# Shaping a minibinder against a bacterial polyketide cyclase

How does a small protein hold on to a surface that is partly greasy and partly polar? This site on a bacterial polyketide cyclase combines strands rich in valine and aromatic residues with proline-containing loops and a few charges. A binder must cover the nonpolar surface while finding partners for the polar groups it cuts off from water.

Target sequence: MNSKTLTVSIKASPKKVFEFASKPENMPKWAQAFCKSIKMDGNAWRIETPMGPAKVRFVTDAKNGVLDHYVEVAPGVTVYVPMRVVANGKDSEVIFTLFQLPSMADDKFAEDIHMVEQDLSTLKKCCEG

Starting binder, 75 residues: SLYDLALEKARKLIKDGLKDDVFKILDYFANKLGGGSAKVIVLTDNPDRRLLIEAFQNLSPEEVKEIIEILKAEQ

Modelled complex:
Amino acid sequence: MNSKTLTVSIKASPKKVFEFASKPENMPKWAQAFCKSIKMDGNAWRIETPMGPAKVRFVTDAKNGVLDHYVEVAPGVTVYVPMRVVANGKDSEVIFTLFQLPSMADDKFAEDIHMVEQDLSTLKKCCEG
Amino acid sequence: SLYDLALEKARKLIKDGLKDDVFKILDYFANKLGGGSAKVIVLTDNPDRRLLIEAFQNLSPEEVKEIIEILKAEQ
Repeated sequence: MNSKTLTVSIKASPKKVFEFASKPENMPKWAQAFCKSIKMDGNAWRIETPMGPAKVRFVTDAKNGVLDHYVEVAPGVTVYVPMRVVANGKDSEVIFTLFQLPSMADDKFAEDIHMVEQDLSTLKKCCEG
Repeated sequence: SLYDLALEKARKLIKDGLKDDVFKILDYFANKLGGGSAKVIVLTDNPDRRLLIEAFQNLSPEEVKEIIEILKAEQ
């Protein structure tokens, strides 16, 4: 499966970046291409996306900088979104990997890469501000 | 073909009472233009649903849209 790993350098500590990015209520503030709003619905997080509603399960680990989430986009269809924050001296690198579905056109995948690059840039601004 | 398999499994799932689920799955794969890129994890113990989802990962959005129209006409 074709993939692209994106990074952003953030001039803030890994702890500060993790604390911001790991809070579900902050997702609409930075992941603007995909998350219009978020709310708790029972024991699950529900987001509004341009594609419609989805359920999100956050899998986080502060010790290892894990910011993974799993998005249920249709019955039995779950999207894995691997995301990490790692130290770069006193600063941080955020790592985000995208995967191209076999049926996805290259230009559509390039559009998705661009949208995630913008969201990572917004995350940088939120953390550095 | 994956197209024929996908159509067969979609018809079976609809007959089994899972019509709304089938169309939600089809809509996701047809509308990937607005969705994020994804490693799809198939989370179902229904073998027909698993085969449907696996086939649709390899079908173009145009092929998926064609299947949607065929199934709507059968309803």

In the starting model, the binder's second helix lies over target V73, P75 and V77, and its strand pairs with the target strand carrying T78 and Y80. Its third helix reaches target P102 and S103. None of these binders has been made or assayed; every structure and outcome is computed. Each mutant is compared with the parent, meaning the best design so far.

1. In which direction does D21->F/K39->M push binding? Prediction: steeply downward. In the parent, helix residue D21 rests on target P75, while strand residue K39 pairs its backbone with target Y80 and lies against Y80 and F99. Both mutations trade a charge for a hydrophobic group. The mutant cannot be placed reliably on the target, so we cannot say which does the harm.

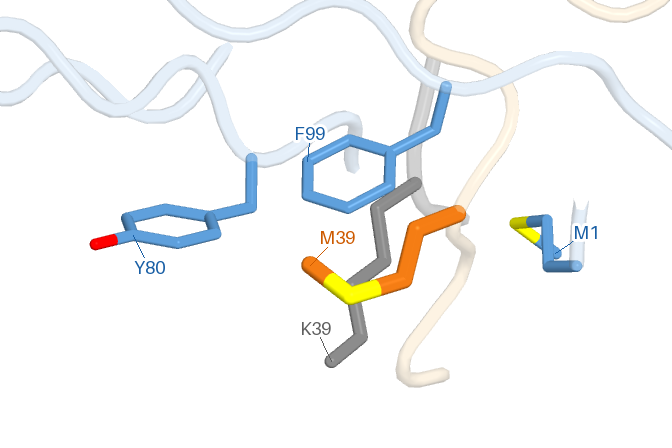
K39->M near target M1, Y80 and F99, with the mutant laid onto the parent's pose, the old side chain gray, the new one orange and target residues blue. The close-ups each come from a single predicted structure, whose polar contacts are dashed; the text follows the consensus of the predictions, so the two can differ.

2. How does Y28->I/F29->Y affect the binder's recognition of the target? Prediction: recognition suffers badly. These neighbouring rings on the second helix both cover target V77, and Y28 also reaches target V73. Removing one ring and adding a hydroxyl to the other may spoil that nonpolar fit, though there is no trustworthy model of the new contacts.

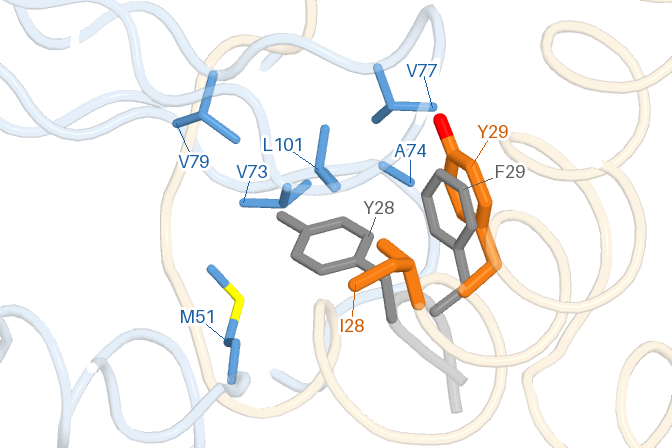
Y28->I/F29->Y among target residues including V73, V77 and L101.

3. If you try I25->A/L33->K/K39->R, what do you anticipate for binding? Prediction: a large decline. Binder I25 covers target P75 and V77, and alanine offers much less surface. Lysine puts a positive charge in the binder's loop near target K108, and arginine enlarges the group beside target Y80 and F99. Any of these could matter, as the mutant's binding geometry is uncertain.

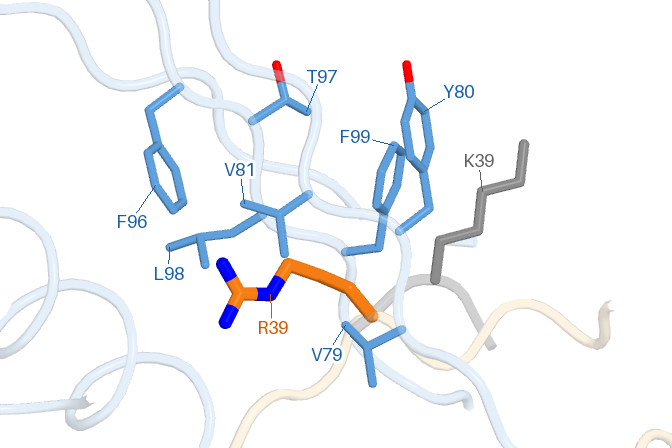
K39->R with target residues including Y80, F96 and F99.

4. Which way does S37->I/I41->T/L59->Y move binding? Prediction: far downward. Binder S37 nestles against target L98, F109 and D112, where isoleucine may be too bulky. Threonine offers less hydrocarbon than I41 lays on target Y70 and Y80, while binder L59 only grazes target S103. Without a dependable model of the complex, these remain possibilities.

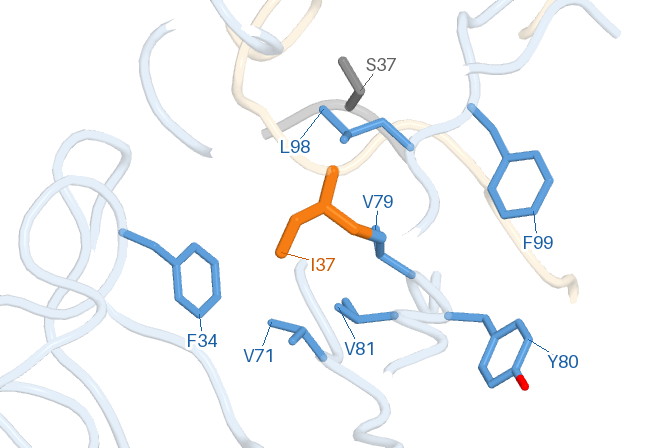
S37->I with target residues including F34, V79, L98 and F99.

5. What does L33->Y/Q57->D do to recognition? Prediction: it suffers severely. Binder L33 only brushes target K108, but Q57, on the third helix, hydrogen-bonds through its backbone to target S103. Aspartate keeps those backbone atoms, yet adds charge and is less comfortable in a helix. The mutant finds no convincing placement, and the starting design remains the parent.

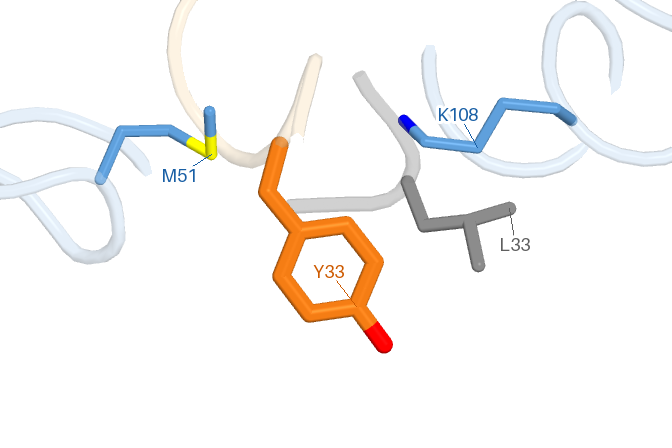
L33->Y beside target M51 and K108.

6. What would you expect for binding from R49->M? Prediction: an improvement. On the binder's third helix, arginine skims target P75 and G76, and methionine skims only P75, so the local contacts do not explain the gain. Farther away, binder S37 acquires a backbone hydrogen bond with target F99, which may reflect a subtle change in seating. This mutant becomes the parent.

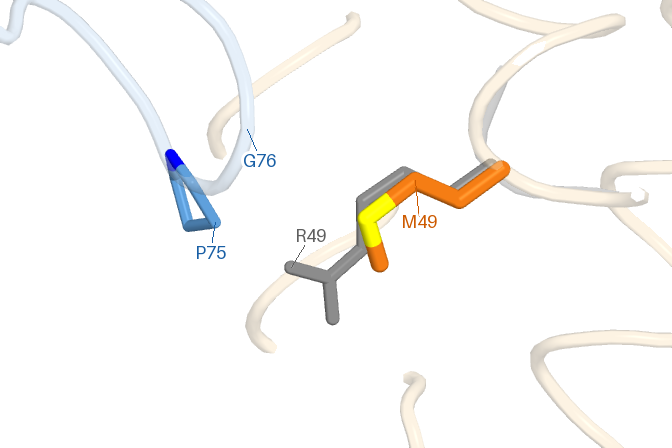
R49->M beside target P75 and G76.

7. In which direction does L33->Y alone push binding? Prediction: nowhere; it stays about level. In this parent, binder L33 rests on target M51. Tyrosine loosens that contact, while the backbone of binder G35 gains a hydrogen bond to target D112. This casts suspicion on Q57->D in mutant 5, although the parents differ. We keep the current parent.

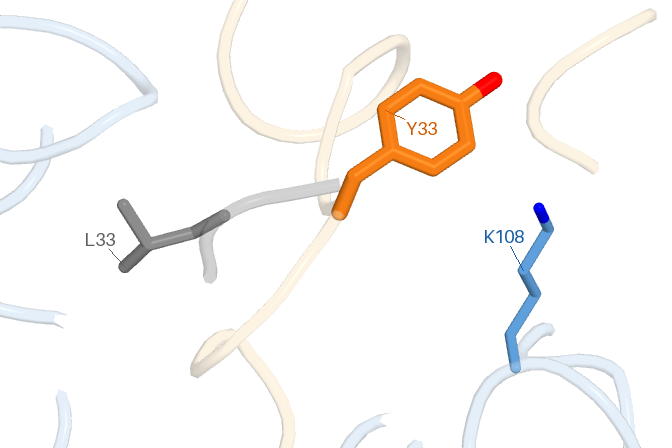
L33->Y near target K108, with the parent laid onto the mutant's pose.

8. Can you work out the effect of K32->Q/G36->P/A38->G on recognition? Prediction: recognition improves. All three sit in the loop before the binder's strand. K32 leans on target K108, whereas Q32 hydrogen-bonds to target S103 and touches M104. Proline replaces glycine's glancing contacts with packing against target F34 and F96, while G38 gives up alanine's hold on target V79. A rigid nonpolar ring plausibly suits those aromatics, but the credit cannot be divided. All three carry forward.

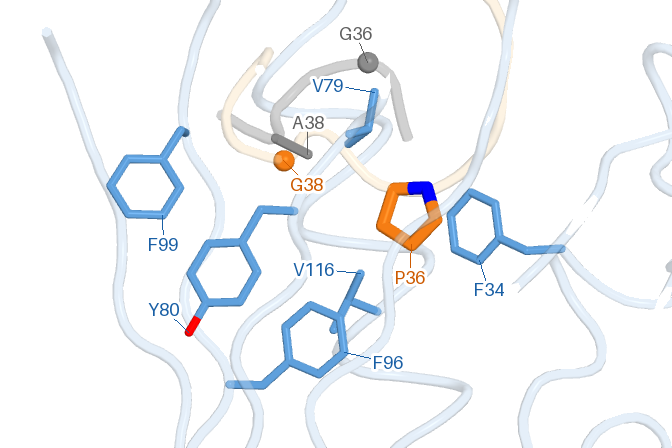
G36->P/A38->G near target F34, V79 and F96, with the parent laid onto the mutant's pose.

9. Suppose you try G34->W/V42->R: what happens to binding? Prediction: a decline. Tryptophan in the binder's loop presses on target M51 and V73, where glycine hardly meets V71 and V73. Binder position 42 stays at the fringe of target G76. However, binder K39 loses its packing on target Y80, and binder L43 its backbone bond to target G76. The added bulk may be shifting the strand, and the parent stands.

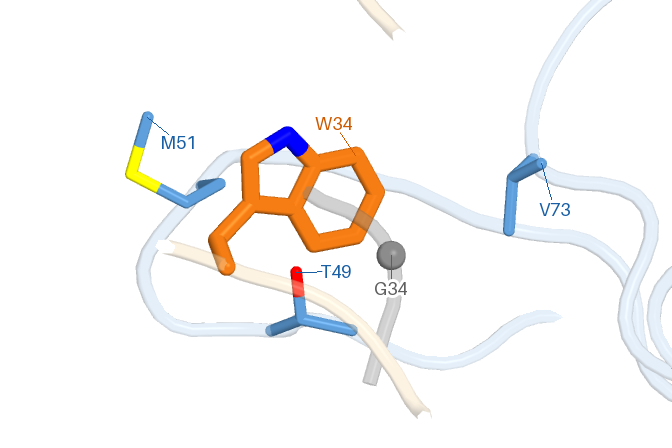
G34->W near target T49, M51 and V73, with the parent laid onto the mutant's pose.

10. Where does G38->W/I41->Y/P61->Q send binding? Prediction: sharply downward. Binder W38 reaches target F34, V79 and V81, Y41 keeps isoleucine's partners, and Q61, on the fourth helix, loses a faint touch on target S103. Despite some gains nearby in the loop, binder F29 loses packing on target L101, binder K39 loses it on target Y80, and binder Q32 drops a hydrogen bond to target S103. New contacts seem to come at the expense of established ones.

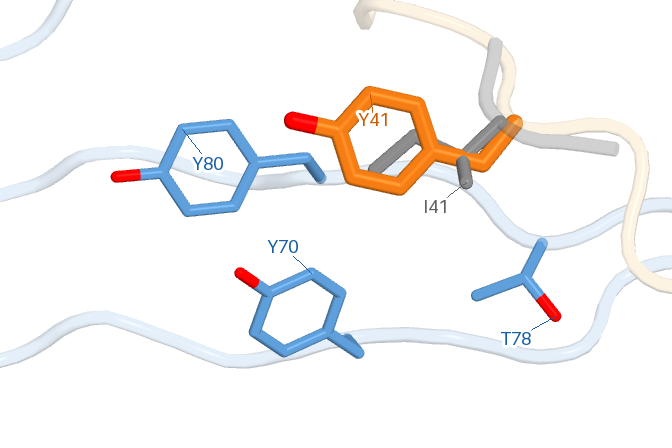
I41->Y beside target Y70, T78 and Y80.

11. How well is the target recognised after D21->I/P36->S? Prediction: less well. Binder I21 meets target P75 just as aspartate does, though binder I25 slips off that proline. Serine forfeits P36's contact with target F34 and F96 and only skirts M51, V79 and D112. A small polar group is probably a poor match for those rings, but this pair does not isolate it.

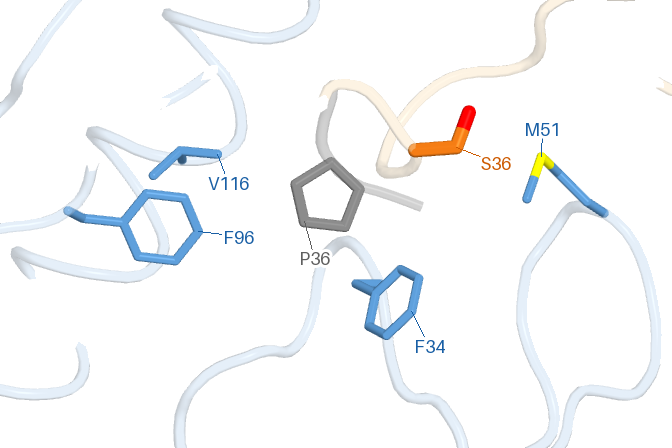
P36->S with target F34, M51, F96 and V116.

12. What outcome for binding do you anticipate from L33->G/L43->E? Prediction: an improvement. Just past the binder's strand, E43 preserves leucine's backbone bond to target G76 and its packing on T78, then adds a salt bridge to target R57 and a hydrogen bond to T78. Glycine releases target M51, and neighbouring binder Q32 rearranges its contacts. Charge pairing is an attractive explanation, though loop freedom may contribute. Both mutations enter the parent.

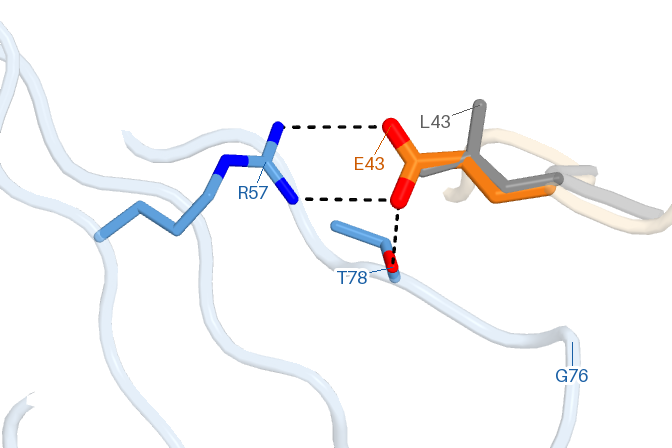
L43->E beside target R57, G76 and T78.

13. In which direction does Y28->T/G33->N/L59->D push binding? Prediction: downward. Binder Y28 spans target V73 and V77, but threonine reaches only V73. Binder N33 picks up target M51 and the backbone of D59 bonds to target S103, while binder Q32 loses its bond to target A105. The additions apparently cannot offset the losses, which include the ring's broad cover.

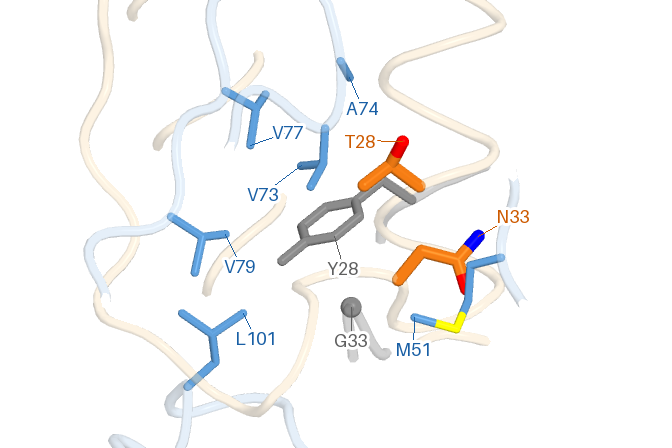
Y28->T/G33->N with target residues including M51, V73 and V77.

14. What is the effect of G35->V/F56->A on recognition? Prediction: recognition improves. Binder G35 scarcely meets target F34 and D112, whereas valine settles against target V71, V73 and V79, a natural setting for a compact hydrocarbon. On the binder's third helix, position 56 only grazes target S103 with either residue. The valine cluster is the likelier cause, though it is not tested alone. Both mutations are kept.

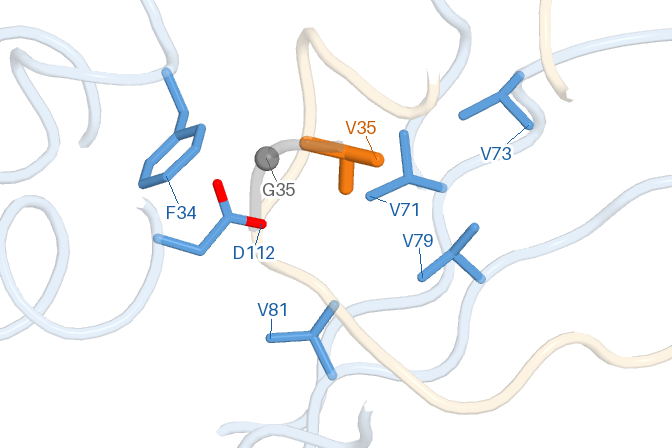
G35->V among target residues including V71, V73 and V79.

15. If you introduce I25->M/S37->R/S60->N, how should binding respond? Prediction: with a decline. Binder S37 hydrogen-bonds to target F99 and D112 and fits against M104 and F109; arginine abandons these for target F34 and F96. Methionine loosens I25's grip on target P75 and V77, and binder position 60 stays peripheral. Longer side chains appear to fit less snugly at both 25 and 37.

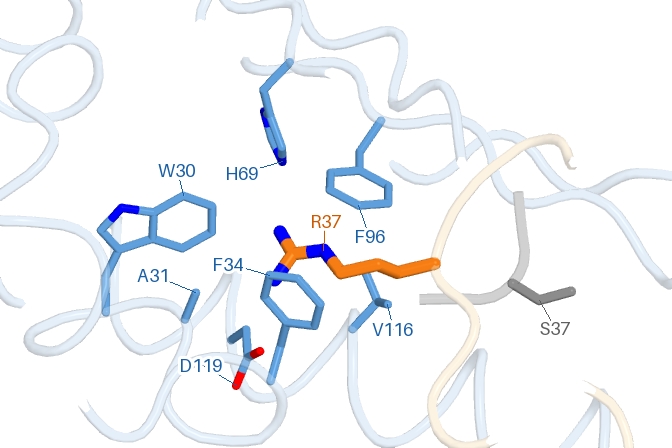
S37->R with target residues including F34, F96 and V116.

16. Which way does G33->S move binding? Prediction: it essentially stays put. Serine rests against target M51, which the parent's glycine only brushes. As with mutant 7, changing this loop position's contact with the methionine seems to count for little. The parent keeps glycine.

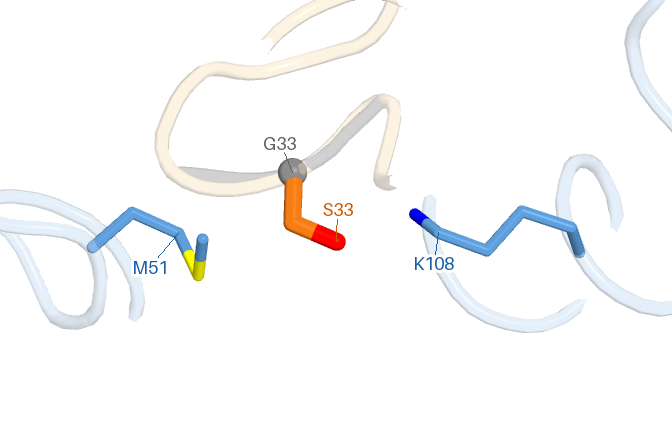
G33->S beside target M51 and K108.

17. How does recognition fare with S37->V/K39->Y/E43->Y? Prediction: it suffers. Binder V37 fits against target L98, F109 and D112 but lacks serine's hydrogen bonds. Binder Y39 retains lysine's contacts and adds target M1. Binder Y43 keeps the backbone bond to target G76 while losing the R57 salt bridge and the T78 contacts. Lost polar pairing is a plausible cause, and the parent is unchanged.

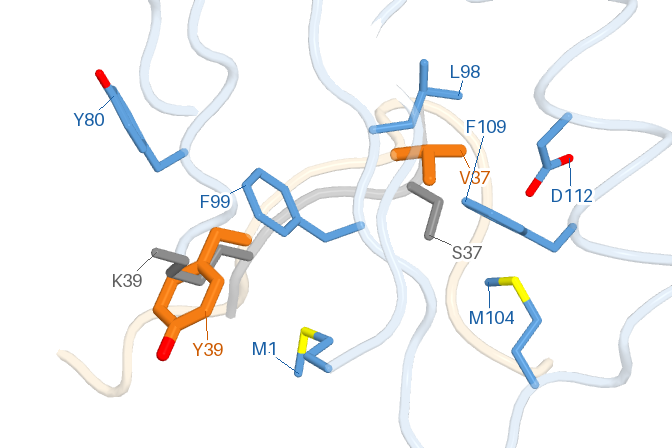
S37->V/K39->Y with target residues including Y80, F99, F109 and D112.

18. What would you anticipate for binding with D21->N/K24->Q? Prediction: essentially no change. Both positions on the binder's second helix lie against target P75, before and after their charges become neutral amides. Proline offers no charge to pair with, so simple surface contact may be all they supply. Neither mutation is retained.

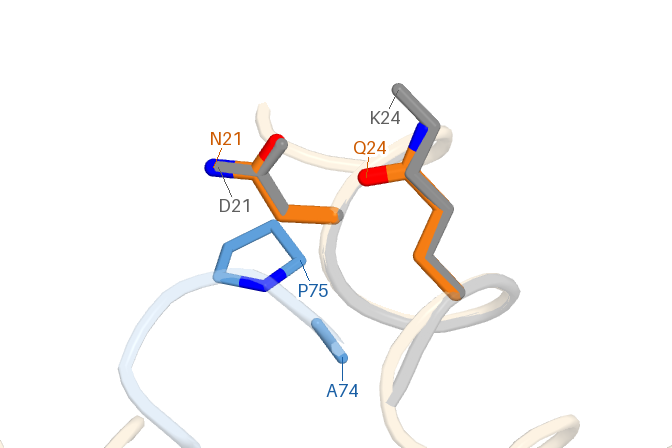
D21->N/K24->Q beside target A74 and P75.

The best design overall is mutant 14, predicted to bind far better than the start. It carries K32->Q/L33->G/G35->V/G36->P/A38->G/L43->E/R49->M/F56->A.

Its sequence: SLYDLALEKARKLIKDGLKDDVFKILDYFANQGGVPSGKVIVETDNPDMRLLIEAAQNLSPEEVKEIIEILKAEQ

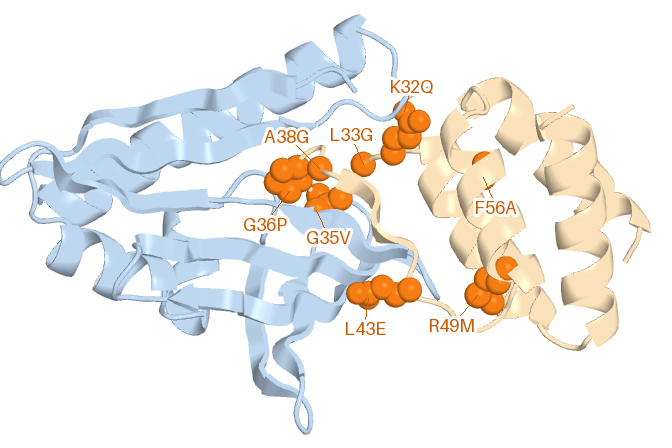
The whole final complex, with the target pale blue, the binder pale orange and side chains that differ from the start as orange spheres.

So what does this target want from a binder? The predictions favor a loop of compact, well-matched residues: V35 against target V71, V73 and V79; P36 against target F34, F96 and V116; and a small, hydrogen-bonding S37 beside target F99 and D112. They favor a strand that pairs through K39 and I41 with target Y80 and T78, followed by an acidic residue at 43 facing target R57. Hydrophobic I25 and aromatic Y28 and F29 cover the patch around target V77, while binder Q32 and the backbone of Q57 hydrogen-bond to target S103. Methionine is preferred to arginine at binder position 49, for reasons the contacts leave open.

Binder position 33 tolerates several residues, and 21 and 24 accept neutral amides. The predictions argue against tryptophan at 34 or 38, larger side chains at 37, and loss of the rings at 28 and 36, although each warning comes from mutations made in combination. Above all, they favor added contact that leaves the strand pairing and the loop's polar anchors in place.